The target is a heavy-metal-associated domain-containing protein from Burkholderiales, and the sequence used here may be just one domain of it.

Target sequence: MPEHTLLIPDLNCDHCVRSVTAALRALDPQAQVQVKLSQRLVQVITEATPAAVALALTAEGYPPQVEKD

The binder is a nanobody (VHH), which starts as: QVQLQESGGGLVQPGGSLRLSCAASGSISDAIHNGWYRQPPGKQREWVATIFRGGEIAYADSVKGRFAISRDNAKNTVYLQMNDLKPEDTAVYYCNARYKGSDSWGQGTQVTVSS

Numbering runs sequentially along each chain, without an antibody scheme. The site covers two target helices, one carrying Ala22, Ala26 and Leu27, the other Ala52, Leu55, Ala56, Ala59 and Glu60. Loops around Pro29 and Ala48 border this largely nonpolar patch. All structures and binding effects here are model predictions, and experiments might show something different.

Each design makes one swap in the baseline, the best binder up to that point.

## Design 1: p.Arg98Thr

Binder Arg98, in CDR3, rests against target Ala26 and forms a salt bridge with target Glu60. When p.Arg98Thr is introduced into the baseline, predicted binding declines sharply.

The model can no longer place the binder with confidence. Threonine is short and neutral, so it probably cannot span the gap between the helices or pair with the glutamate. Arg98 stays.

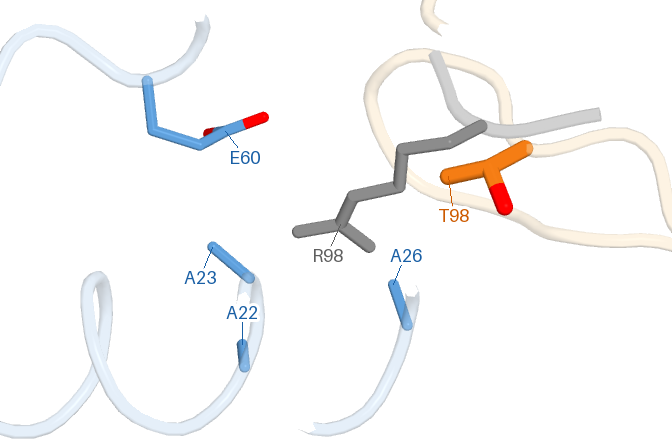
The p.Arg98Thr swap beside target Ala22, Ala23, Ala26 and Glu60, with the old side chain gray, the new one orange and target residues blue. The close-ups each come from a single predicted structure, whose polar contacts are dashed; a bond that most other predictions lack is treated as absent in the text.

## Design 2: p.Phe52Arg

Binder Phe52, in CDR2, lies against target Leu55 and Ala56. Binding-wise, the p.Phe52Arg variant is predicted to be severely impaired.

No reliable pose emerges. Arginine has plenty of length, but it likely brings a charge onto a nonpolar surface that offers no compensation.

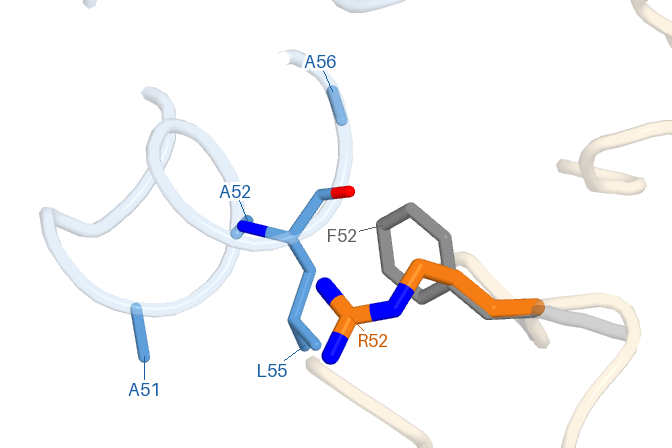
The p.Phe52Arg variant laid onto the baseline pose, with target Ala51, Ala52, Leu55 and Ala56.

## Design 3: p.Phe52Glu

Next, the same ring over target Leu55 and Ala56 gives way to an acid. For p.Phe52Glu, the model expects binding to fall steeply.

The docking is again uncertain. With both charges faring badly, the likely trouble is the loss of nonpolar contact, plus the cost of pulling a charged group out of water.

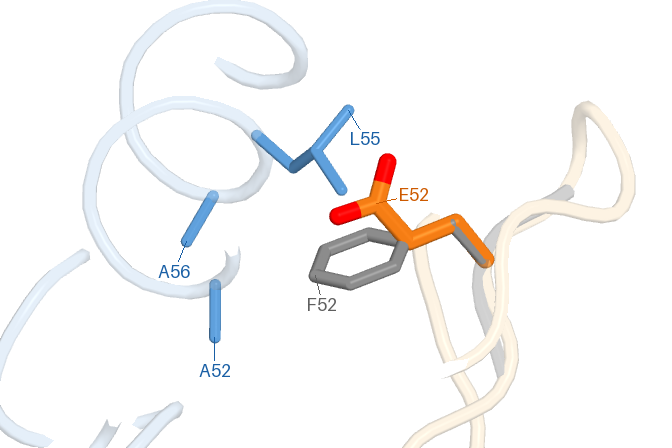
The p.Phe52Glu variant laid onto the baseline pose, with target Ala52, Leu55 and Ala56.

## Design 4: p.Phe52Ser

Serine offers a small, neutral replacement for the ring that covers target Leu55 and Ala56. If you make p.Phe52Ser in this binder, predicted binding goes far down.

The model finds no convincing arrangement, so charge cannot be the whole explanation. Serine presumably leaves this stretch of helix uncovered.

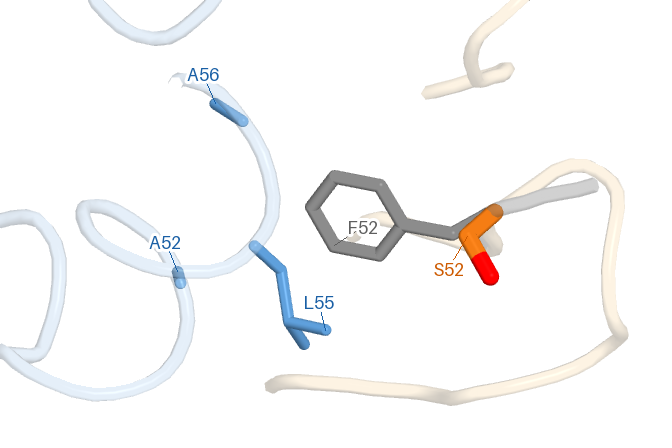
The p.Phe52Ser variant laid onto the baseline pose, with target Ala52, Leu55 and Ala56.

## Design 5: p.Phe52Val

Valine keeps binder position 52 nonpolar, with less bulk than the ring that meets target Leu55 and Ala56. If p.Phe52Val is introduced, the computed verdict for binding is heavy impairment.

This complex is also poorly defined. Hydrophobicity alone seems insufficient, and the reach and broad face of the ring probably matter too. The baseline keeps Phe52.

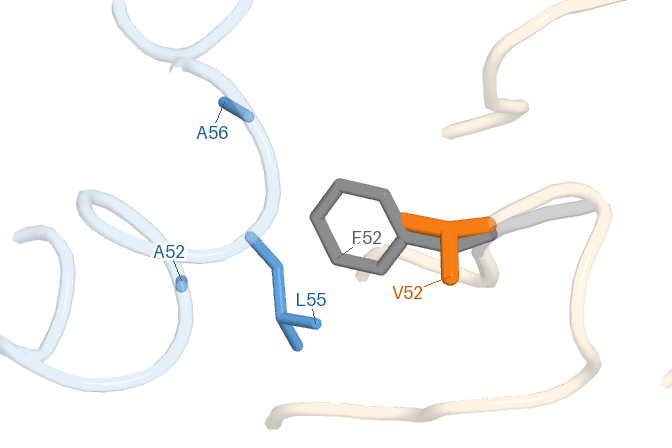
The p.Phe52Val variant laid onto the baseline pose, with target Ala52, Leu55 and Ala56.

## Design 6: p.His33Phe

Binder His33, in CDR1, only grazes target Ala26 and Leu27. When p.His33Phe is introduced, predicted binding improves.

Phe33 settles against both residues and reaches target Ala56 on the other helix. A slightly larger, nonpolar ring plausibly fills this space better than a polar imidazole.

The surroundings adjust too. Binder Asn96 gains a hydrogen bond to the backbone of target Ala26, and binder Asp103 now touches that alanine, while binder Trp47 and Ala58 lose contact with target Ala52. This design becomes the baseline.

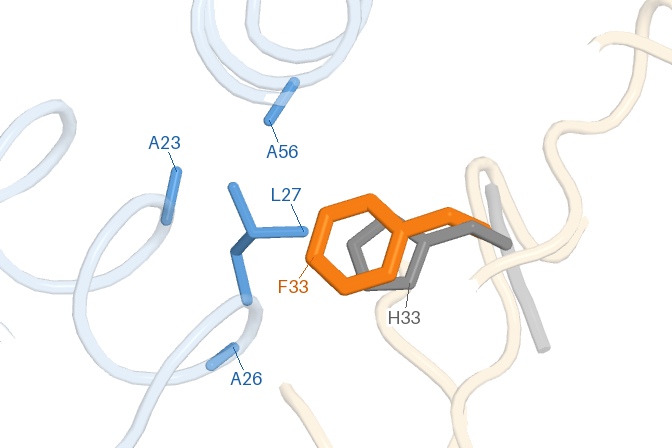
The p.His33Phe swap with target Ala23, Ala26, Leu27 and Ala56.

## Design 7: p.Phe33Trp

Binder Phe33 now bridges target Ala26, Leu27 and Ala56, and tryptophan enlarges that ring. Binding-wise, the p.Phe33Trp variant is predicted to be impaired.

Trp33 keeps those partners and adds target Ala59, but binder Asp103 loses its hold on target Ala26. The indole may be too bulky to fit without nudging its neighbours. Touching more of the target does not guarantee a better design.

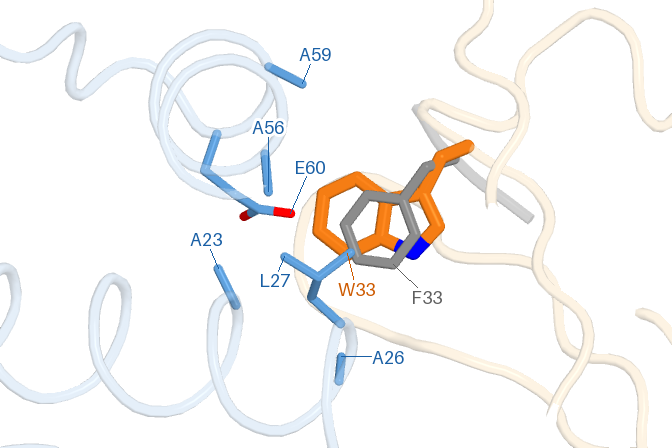
The p.Phe33Trp swap with target Ala23, Ala26, Leu27, Ala56, Ala59 and Glu60.

## Design 8: p.Phe33Pro

Here proline replaces the binder ring that sits on target Ala26, Leu27 and Ala56. For p.Phe33Pro, the model expects binding to fall drastically.

The binder has no dependable placement. Proline lacks the reach of an aromatic side chain, and its restricted backbone may also distort CDR1. Phe33 is retained.

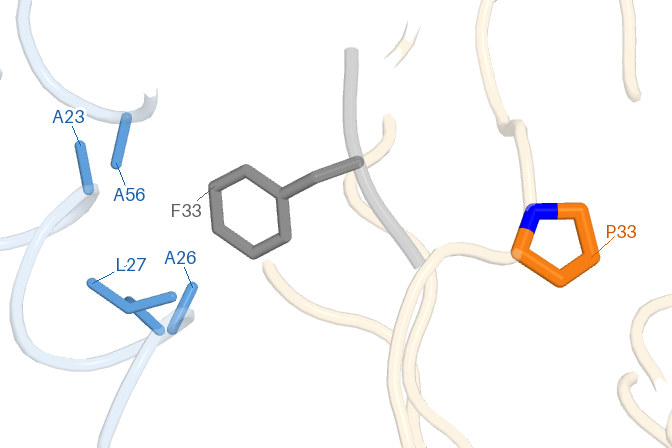
The p.Phe33Pro variant laid onto the baseline pose, with target Ala23, Ala26, Leu27 and Ala56.

## Design 9: p.Asp103Phe

Binder Asp103, in CDR3, leans on target Ala26. If you make p.Asp103Phe, predicted binding goes down.

Phe103 touches the same alanine and gains no other partner, so the contacts do not explain the loss. Possibly much of the large ring is left exposed. The swap is dropped.

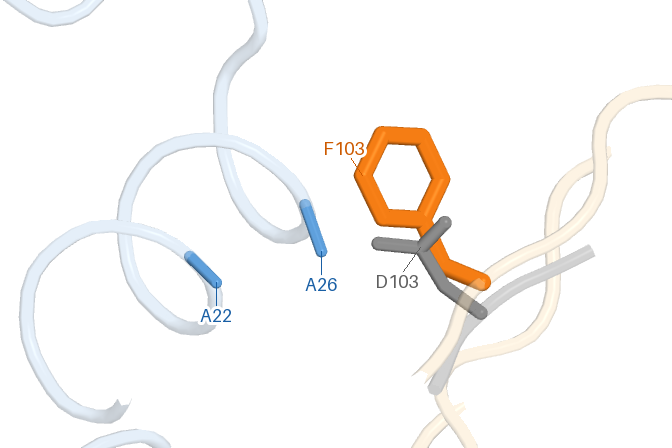
The p.Asp103Phe swap with target Ala22 and Ala26.

## Design 10: p.Ile32Lys

Binder Ile32, in CDR1, touched target Glu60 at the start and lies against target Ala59 in the current baseline. If p.Ile32Lys is introduced, the computed verdict is improved binding.

Lys32 keeps the Ala59 contact and adds a salt bridge to Glu60. Lysine seems suited to this edge of the patch, since its hydrocarbon stem can lie on the alanine while its charged tip meets the acid. The swap joins Phe33 in the baseline.

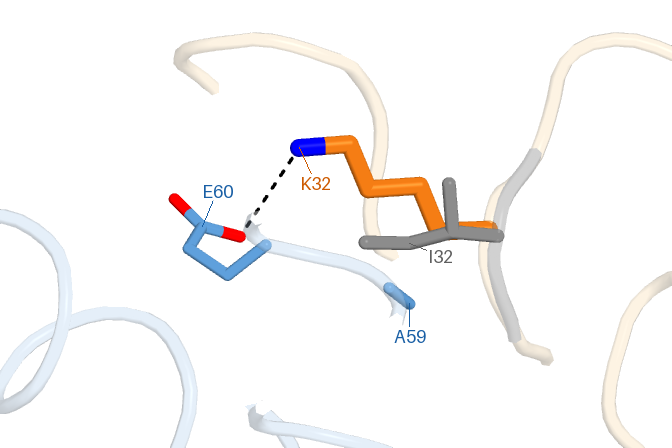
The p.Ile32Lys swap with target Ala59 and Glu60.

## Design 11: p.Arg98Ser

Binder Arg98 now runs along target Ala22 and Ala26 and shares target Glu60 with binder Lys32. When p.Arg98Ser is introduced, predicted binding declines sharply.

As with threonine, the model cannot settle on a pose. Lys32 is apparently no substitute for the arginine, which supplies both charge and contact with the alanines. Either short side chain removes these together, so their shares cannot be separated. Arg98 remains.

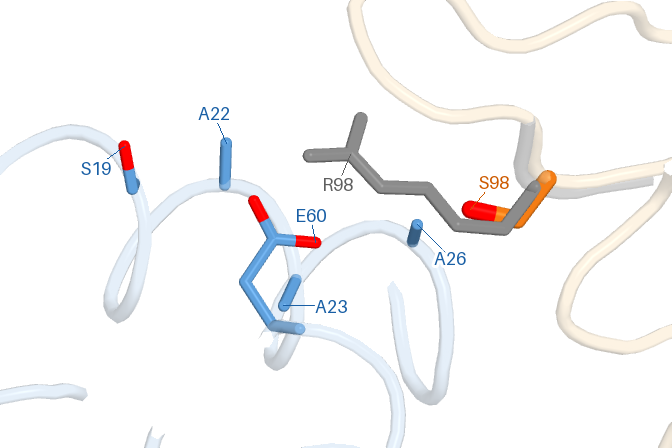
The p.Arg98Ser swap with target Ser19, Ala22, Ala23, Ala26 and Glu60.

## Design 12: p.Ile57Leu

Binder Ile57, in CDR2, has no lasting contact with the target. Binding-wise, the p.Ile57Leu variant is predicted to be essentially unchanged.

Leu57 does not engage the target either, so exchanging these isomers probably leaves the interface alone. The baseline keeps Ile57.

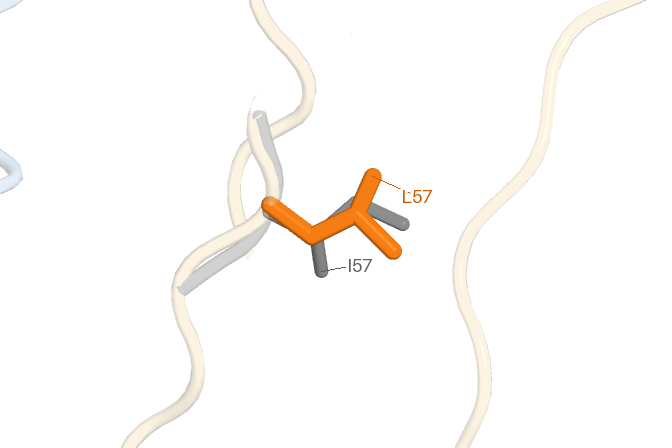
The p.Ile57Leu swap, with no target residue near enough to be drawn.

## Design 13: p.Asp103Thr

Binder Asp103, still touching target Ala26, is now replaced by a neutral residue of similar size. For p.Asp103Thr, the model expects binding to rise.

Thr103 has the same partner, so the contacts give no clear reason. A small side chain with a methyl group may suit the alanine better than either a carboxylate or a bulky ring. Thr103 is carried forward with Lys32 and Phe33.

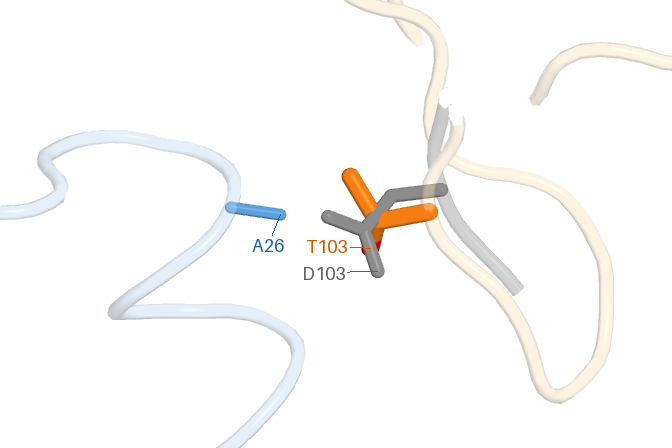
The p.Asp103Thr swap with target Ala26.

## Design 14: p.Phe52Val

This swap returns on the updated baseline, where binder Phe52 covers target Ala52, Leu55 and Ala56. If you make p.Phe52Val here, predicted binding goes down, though less steeply than before.

This time there is a defined pose. Val52 keeps Leu55 and picks up target Ala59, but gives up Ala52 and Ala56. Binder Trp47 and Ala58 regain target Ala52, and binder Lys32 presses closer against target Glu60. Meanwhile, binder Arg45 loses a backbone hydrogen bond to target Gln30, and Trp47 leaves target Glu47.

The binder seems to shift to accommodate the smaller side chain. The swaps accumulated since Design 5 may together cushion the loss, but Phe52 is still preferred and stays.

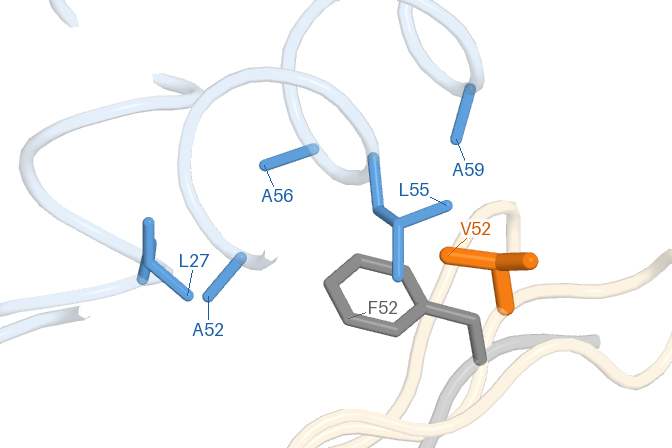
The p.Phe52Val swap with target Leu27, Ala52, Leu55, Ala56 and Ala59.

## Design 15: p.Glu56Gln

Binder Glu56, in CDR2, rests on target Leu55. If p.Glu56Gln is introduced, the computed verdict for binding is no real change.

Gln56 makes the same contact, which suggests that it depends on the shape the two side chains share and little on charge. Glu56 is kept.

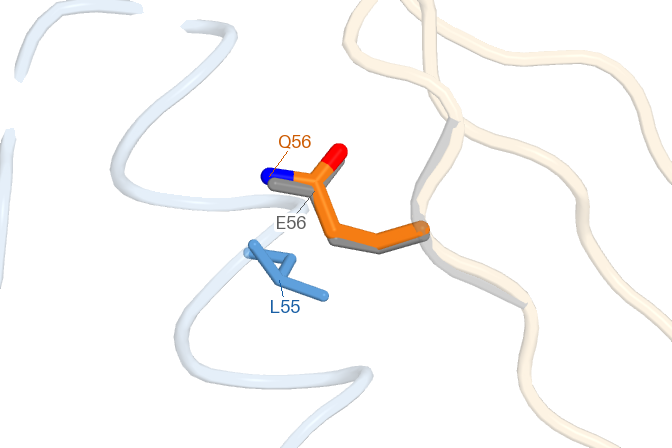
The p.Glu56Gln swap with target Leu55.

## Design 16: p.Tyr99Phe

Binder Tyr99, in CDR3, makes no persistent contact with the target. When p.Tyr99Phe is introduced, predicted binding holds steady.

Phe99 also stays clear of the target, so the missing hydroxyl probably has no role at the interface. The baseline keeps Tyr99.

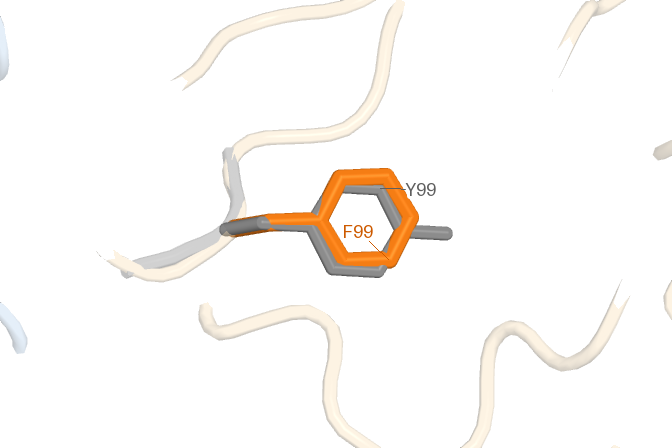
The p.Tyr99Phe swap, with no target residue close enough to appear.

## The resulting binder

The best overall is Design 13, which carries p.Ile32Lys, p.His33Phe and p.Asp103Thr. It is predicted to bind far better than the starting nanobody, and its interface is modelled with confidence.

Final sequence: QVQLQESGGGLVQPGGSLRLSCAASGSISDAKFNGWYRQPPGKQREWVATIFRGGEIAYADSVKGRFAISRDNAKNTVYLQMNDLKPEDTAVYYCNARYKGSTSWGQGTQVTVSS

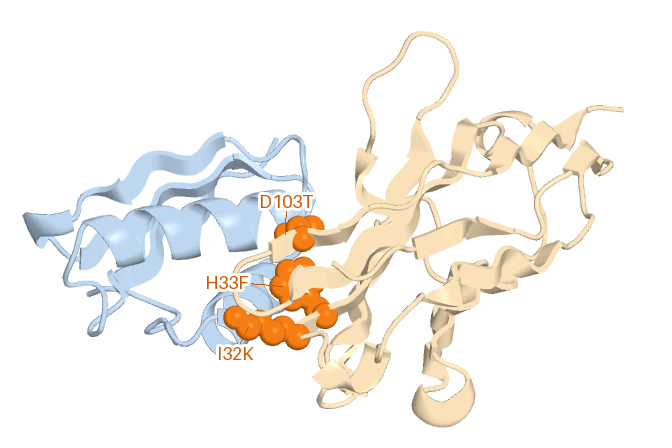
The whole final complex, with the target pale blue, the binder pale orange and side chains that differ from the start as orange spheres.

## What this target wants

The predictions favor phenylalanine at binder positions 33 and 52, covering the nonpolar helical surface from target Ala26 and Leu27 across to Ala52, Leu55 and Ala56. They also favor long, positive side chains near target Glu60: Lys32 beside target Ala59, and Arg98 along target Ala22 and Ala26. At binder position 103, small, neutral threonine does best of the residues tried, while the conservative swaps at 56, 57 and 99 make little difference.

Other binder residues support the modelled interface but were never varied. Tyr37 and Asn96 hydrogen-bond to the target backbone around Ala26, Thr50 meets target Leu27, and Gln44, Arg45, Trp47 and Trp105 lie against the flanking loops.

The predictions argue against short replacements for Arg98, charged or small residues at 52, and proline at 33. They also discourage extra bulk, whether tryptophan at 33 or phenylalanine at 103.